Client: The target is the ferrous iron transporter FeoA-like domain-containing protein from Amedibacterium intestinale.

Target sequence: MKNLYEIPFYQCVYVKEIHHHTAMKRRLMDLGFTIGSEIMPLMESISGNMRAFKVKGCVIALRKQDAMCIMVEEKRDGSV

Starting nanobody: EVQLVESGGGLVQAGGSLRLSCVASGIGFNLDYMAWYRQPPGNERDWVATIEDDDILYADSVKGRFTVSRDNAKNTLYLQMNSLEPEDTATYYCWDPDKEIWGQGTLVTVSS

In silico complex, binder last:
Amino acid sequence: MKNLYEIPFYQCVYVKEIHHHTAMKRRLMDLGFTIGSEIMPLMESISGNMRAFKVKGCVIALRKQDAMCIMVEEKRDGSV
Amino acid sequence: EVQLVESGGGLVQAGGSLRLSCVASGIGFNLDYMAWYRQPPGNERDWVATIEDDDILYADSVKGRFTVSRDNAKNTLYLQMNSLEPEDTATYYCWDPDKEIWGQGTLVTVSS
């Protein structure tokens, strides 16, 4: 199980778990990072400390430390 | 406790410019990690830009036209919007991800 920041650009992955404080976990879920959501990394800042992700049809930027708390899997578990 | 207040919105013709401000108030506030979002009328919230320390990342739709900056002495985050298009019409919000605080928003209307 990898974290979201380990995923190459343009590779689709699916949210498995969020390892963060309850308040930040809720905020990430409100932004669209809910269990089973499809995510695709799009771009990175020059320093590499931020990335933008496509999630639920929207683009959301997260700093590295927040994205590292989102655990993903490379294959959908068979749900549609 | 911290509050974010956006200002500088208004009506502007296409091709025009506006500078939005987001003033943070509260003891111990910093602007190290902040974002701008916008919500077009009748649509969902769109990401505009995020700044963390000296790193800035822009949405493709605004890159080259919008600039984020901040003045830490004034606890103010800025969004300079140039070459405005009707598609930029929205309520603009600043966002503090760490404190989970949105401002109340400032409306920008771009007419043809």

Consultant: Every structure and change in binding here is a prediction, not a measurement.

Client: Is binding preserved, improved or reduced by the nanobody mutations Leu57 to Ile and Glu100 to Lys?

Consultant: Greatly reduced, the prediction says. Our Leu57, in CDR2, rests on target Met43, Glu44, Ser45, Met50, Arg51 and Ala52, while our Glu100, in CDR3, meets target Arg27. Isoleucine may fit poorly and lysine may repel the arginine, but no reliable complex emerges to check.

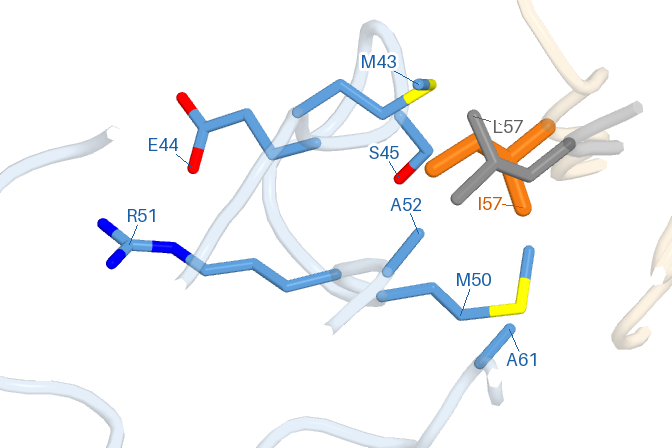
Leu57 to Ile near target Met43, Met50 and Ala52, with the old side chain gray, the new orange and target residues blue. Throughout, dashed lines are the polar contacts of just the one model drawn; the text follows the consensus of the predictions, so the two can differ.

Client: Which way do Leu57 to Trp, Tyr58 to Asp and Pro97 to Gln shift affinity?

Consultant: Downward; predicted affinity drops steeply. Our Tyr58 and Pro97 only graze the target, so crowding by tryptophan in the leucine's patch is a plausible cause, though the candidate's placement is uncertain.

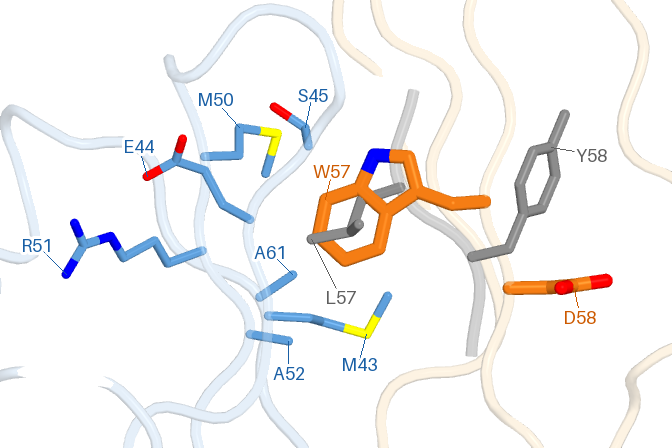
Leu57 to Trp and Tyr58 to Asp, near target Met43, Glu44 and Met50.

Client: Do Tyr33 to Phe, Thr50 to Ile and Tyr58 to Lys leave binding intact?

Consultant: No, they impair modelled binding. Our Tyr33, in CDR1, hydrogen-bonds to the backbone of target Arg63, and our Thr50 lies against target Met50. All three mutations remove a hydroxyl, but without a dependable structure the cause stays open.

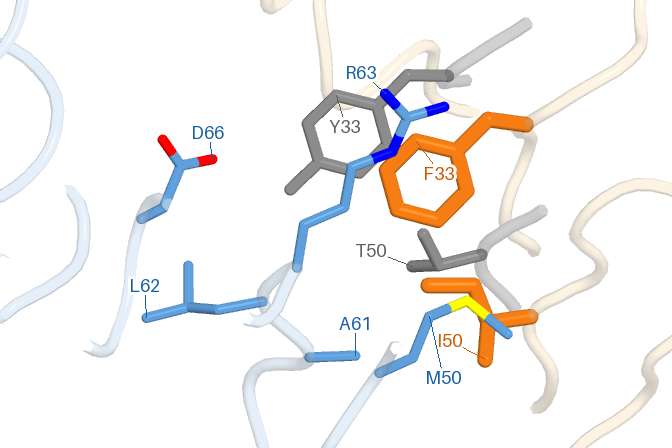
Tyr33 to Phe and Thr50 to Ile, near target Met50 and Arg63.

Client: Does the candidate with Tyr33 to Arg, Leu57 to Gly and Tyr58 to Thr bind less well than the baseline?

Consultant: Yes, less well in the prediction, with no settled arrangement. Glycine removes the leucine's packing surface, and our new arginine could repel target Arg63.

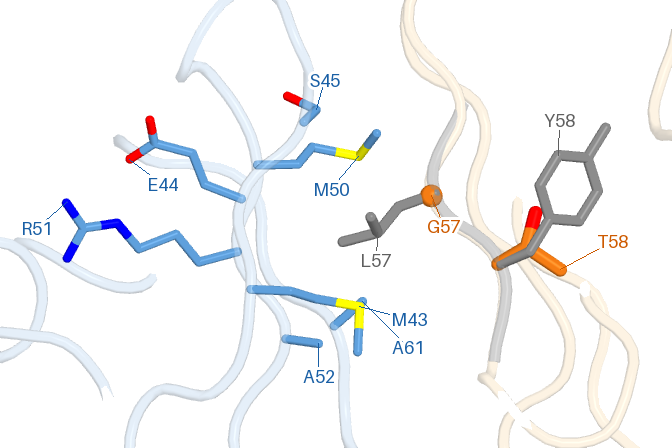
Leu57 to Gly and Tyr58 to Thr, overlaid on the baseline near target Met43 and Met50.

Client: Is binding preserved, improved or reduced following Ile56 to Thr and Pro97 to Tyr?

Consultant: Preserved, as computed, so the starting design remains the baseline. Our Thr56 makes no lasting contact. Where proline skimmed target Met24 and Arg27, our Tyr97 leans on target Met50 and Arg63 and hydrogen-bonds to the backbone of target Ala61. Losses may offset this, including our Tyr33's hydrogen bond and our Leu57's contact with target Met50.

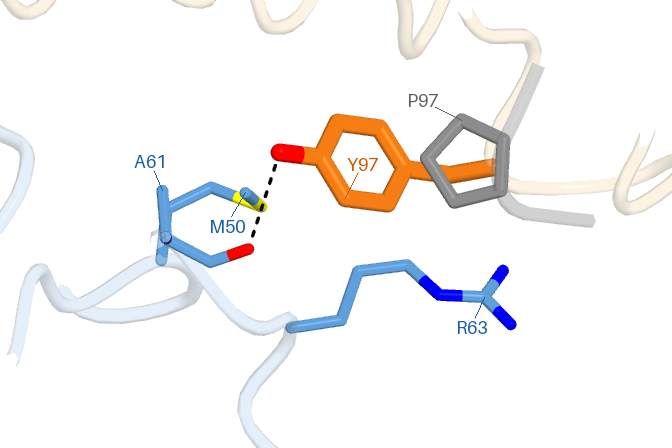
Pro97 to Tyr near target Met50, Ala61 and Arg63, with the old binder overlaid on the new complex.

Client: Predict how Tyr33 to Ser, Leu57 to Gln and Glu100 to Asp shift affinity.

Consultant: Downward; a large drop is expected, and the new contacts are unclear. Polar glutamine may be a poor substitute for leucine against the target's greasy Met43 and Met50, though the other mutations could contribute.

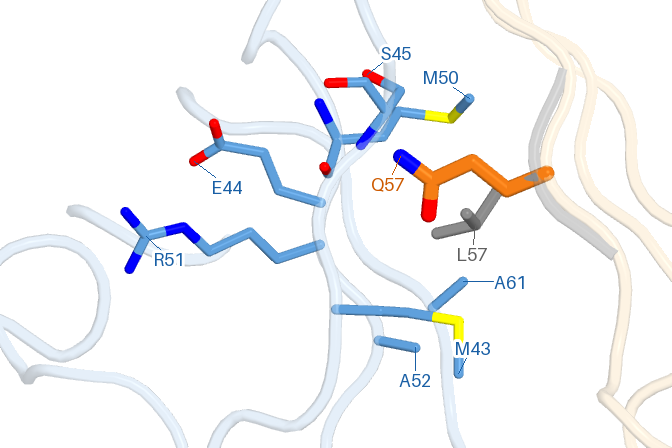
Leu57 to Gln, overlaid on the baseline near target Met43, Met50 and Ala52.

Client: Does binding survive Tyr33 to His, Glu52 to Lys and Leu57 to Thr intact?

Consultant: No, predicted binding suffers badly, and no convincing complex forms. Our Glu52 lies against target Met50 and Arg63, so lysine may bring like charges together. Threonine also offers less hydrophobic surface than leucine.

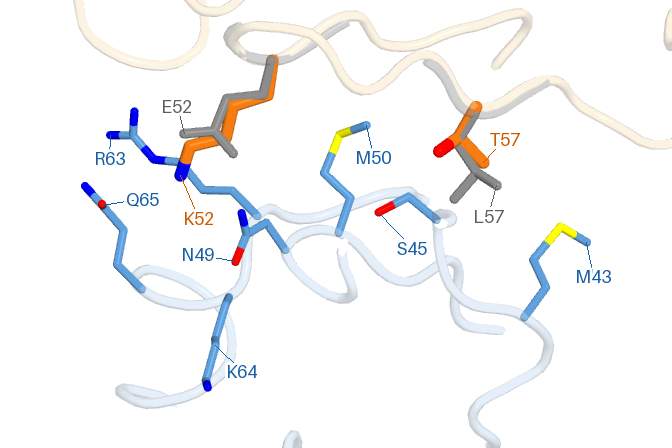
Leu57 to Thr and Glu52 to Lys, overlaid on the baseline near target Met43, Met50 and Arg63.

Client: With Asp55 to Tyr and Glu100 to Gln, does the nanobody bind less well?

Consultant: Yes, far less well by prediction. Our Asp55 hydrogen-bonds to Ser45 and Ser47 in a target loop. A bulky ring probably cannot reproduce that short carboxylate's geometry, although the candidate's own contacts are unresolved.

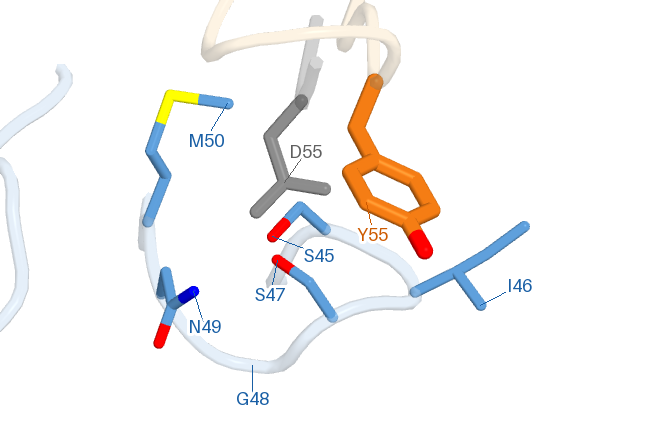
Asp55 to Tyr, near target Ser45, Ser47 and Met50.

Client: Do Ile56 to Pro and Pro97 to Ala preserve, improve or reduce binding?

Consultant: They sharply reduce computed binding, leaving no trustworthy placement. Both original residues hardly reach the target, so contacts don't explain it. Adding one proline and removing another might alter the shapes of CDR2 and CDR3.

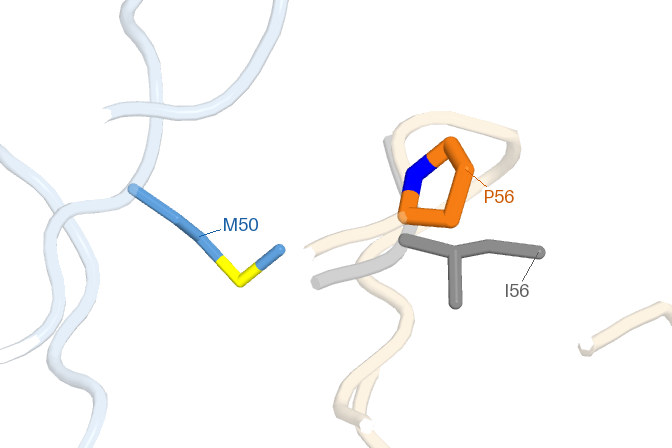
Ile56 to Pro, beside target Met50.

Client: Where does affinity go with Asp55 to Ser, Ile56 to Phe and Leu57 to Thr?

Consultant: Far downward, in the prediction. The bound arrangement is uncertain, but shortening our Asp55 and Leu57 could weaken both the hydrogen bonds to the target's serines and the neighbouring packing.

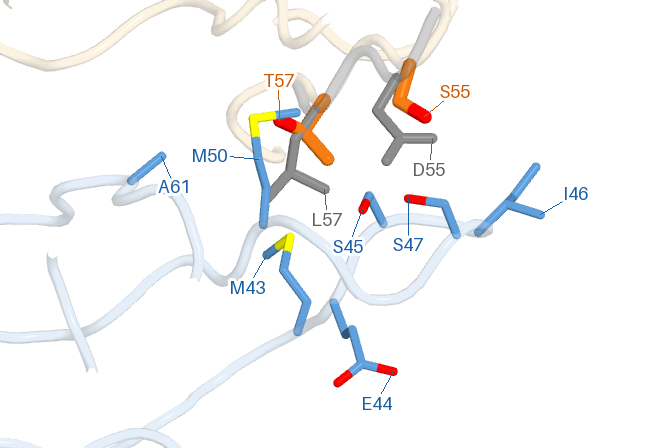
Leu57 to Thr and Asp55 to Ser, overlaid on the baseline near target Met43, Ser45 and Ser47.

Client: Do Ile51 to Leu, Asp55 to Asn and Tyr58 to Trp leave binding intact?

Consultant: No, they are predicted to impair it severely, with no clear docking position. Our Ile51 and Tyr58 make only glancing contact. The target's serines may prefer a charged acceptor to asparagine, or the other mutations may disturb CDR2.

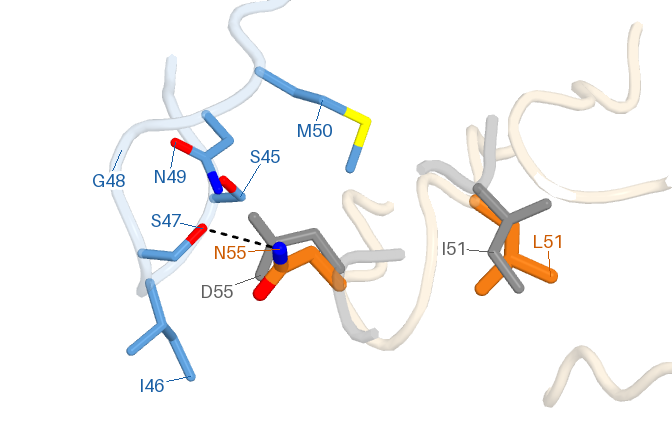
Asp55 to Asn and Ile51 to Leu, near target Ser45, Ser47 and Met50.

Client: Is a candidate with Tyr33 to Glu, Thr50 to His and Leu57 to Trp a weaker binder than the baseline?

Consultant: Yes, much weaker as modelled. Our Thr50 and Leu57 both touch target Met50, and two larger rings could overcrowd it; there is no reliable structure to confirm that.

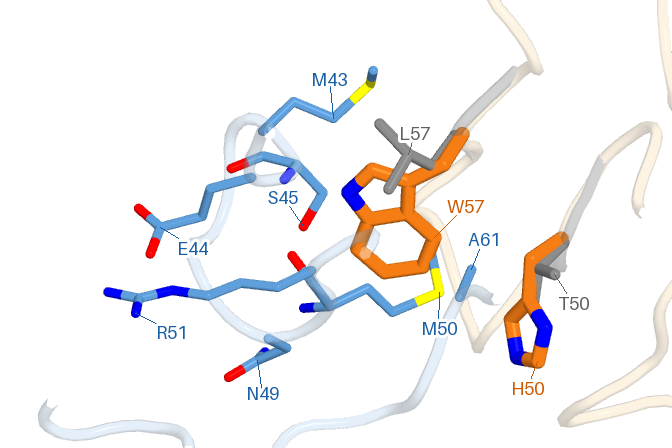
Leu57 to Trp and Thr50 to His, overlaid on the baseline near target Met43, Met50 and Ala61.

Client: Is binding preserved, improved or reduced after Tyr33 to Ser, Ile56 to Thr and Pro97 to Tyr?

Consultant: Greatly improved in the prediction, and all three enter the baseline. Our Tyr97 sits against target Ala61 and Arg63, hydrogen-bonding to the former's backbone, while our Ser33 and Thr56 only brush the target. The Thr56 and Tyr97 pair alone changes little, so Ser33 makes the difference in this setting. Perhaps removing one ring beside target Arg63 lets the other settle.

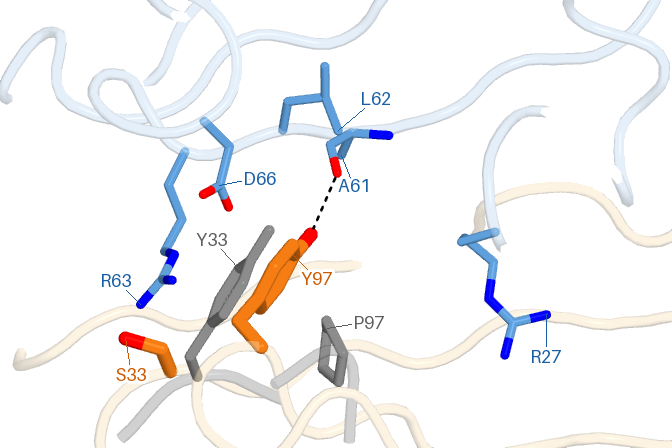
Pro97 to Tyr and Tyr33 to Ser, near target Ala61, Leu62 and Arg63.

Client: In which direction do Asp98 to Tyr and Glu100 to Arg move affinity?

Consultant: Downward; expected affinity falls a long way, with no credible complex. In the baseline, our Asp98 forms a salt bridge with target Arg63, and our Glu100 hydrogen-bonds to target His21. Removing both acids and adding a positive charge probably suits this arginine-bearing surface poorly.

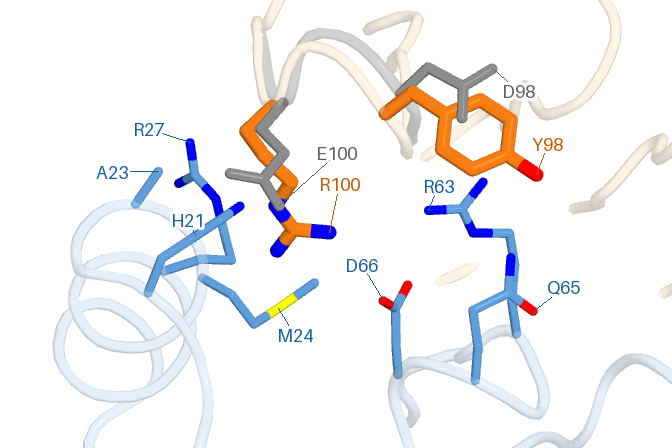
Glu100 to Arg and Asp98 to Tyr, overlaid on the baseline near target His21, Arg27 and Arg63.

Client: Does binding stay intact with Glu52 to Phe and Glu100 to Asn?

Consultant: Yes, and predicted binding improves, so both join the baseline. Our Phe52 keeps glutamate's contacts with target Met50 and Arg63 and adds Ala61 and Leu62, a largely hydrophobic patch that plausibly welcomes a ring. Our Asn100 trades target His21, Ala23 and Met24 for Arg27, and our Ser33 gains a hydrogen bond to target Arg63. Neither mutation can be credited separately.

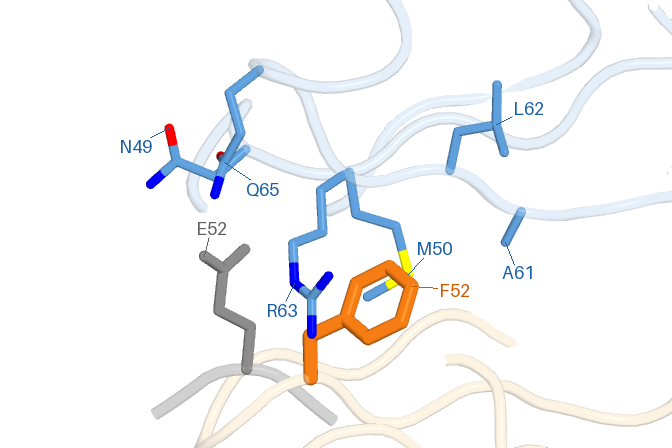
Glu52 to Phe, near target Met50, Ala61, Leu62 and Arg63.

Client: Does the candidate with Phe52 to Leu, Leu57 to Met and Asp98 to Trp bind less well than this baseline?

Consultant: Yes, far less well, as computed. Our Leu52 loses target Ala61, while our Met57 keeps the leucine's partners. Our Trp98 gives up the salt bridge to lie along target Met24, Arg27, Leu28 and Leu31, and our framework Trp47 loses target Ala52 and Ala61. The new helix contacts apparently cannot repay those losses.

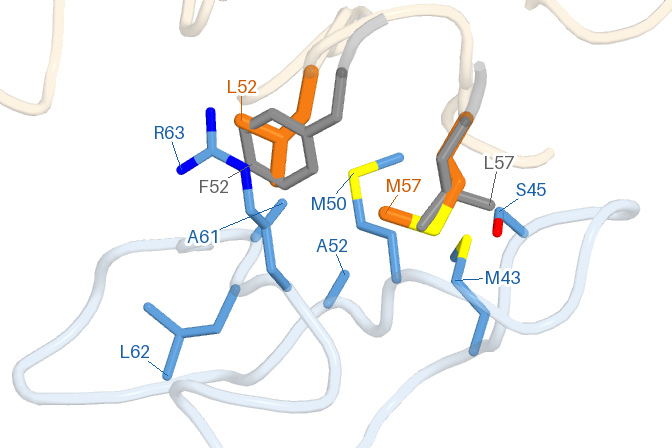
Leu57 to Met and Phe52 to Leu, near target Met43, Met50 and Ala61.

Client: Is binding preserved, improved or reduced following Thr56 to Leu, Tyr58 to Phe and Tyr97 to Trp?

Consultant: Improved, by prediction, and all three are kept. Our Tyr97 contacts target Leu62, Arg63 and Asp66; Trp97 instead spans target Met24, Arg27, Leu31 and Leu62 and hydrogen-bonds to the backbone of target Ala61. Our Asp53 takes over the salt bridge to target Arg63 from our Asp98. Our Leu56 and Phe58 stay peripheral, so the larger ring's hydrophobic packing is a likely contributor, though it isn't isolated.

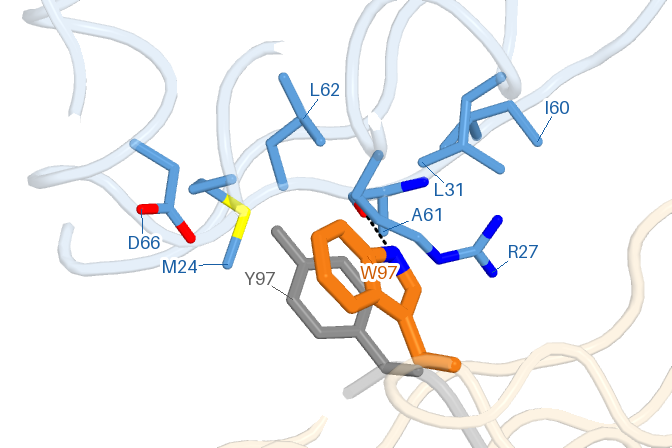
Tyr97 to Trp, near target Met24, Arg27, Leu31, Ala61 and Leu62.

Client: Which design comes out best overall?

Consultant: That last candidate, predicted to bind far better than the start. It carries Ser33, Phe52, Leu56, Phe58, Trp97 and Asn100.

Final sequence: EVQLVESGGGLVQAGGSLRLSCVASGIGFNLDSMAWYRQPPGNERDWVATIFDDDLLFADSVKGRFTVSRDNAKNTLYLQMNSLEPEDTATYYCWDWDKNIWGQGTLVTVSS

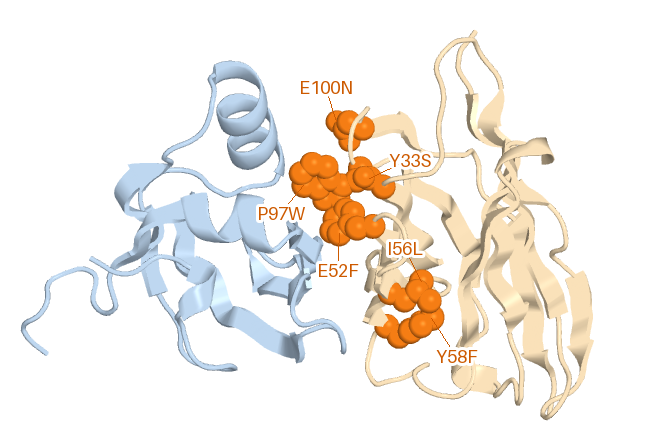
The whole final complex, with the target pale blue, the binder pale orange and side chains that differ from the start as orange spheres.

Client: What does this target want from a binder?

Consultant: The predictions favor hydrophobic packing edged with hydrogen bonds. On the target's strands, that means our Leu57 against Met43 and Met50, and our Phe52 against Met50, Ala61 and Leu62, supported by our Trp47 and compact Thr50. Our Trp97 links that surface to the target's helix, where our Trp95 also rests.

For polar contacts, they favor our Asp55 facing target Ser45 and Ser47, our Tyr37 bonding to the backbone of target Val59, and an acid near target Arg63. A small Ser33 helps when paired with Tyr97 and stays alongside Trp97.

They disfavor replacing our Leu57 or Asp55, putting proline at binder position 56, or adding positive charge near target Arg27 and Arg63. Those warnings all come from combined mutations, so the blame on any one remains an inference.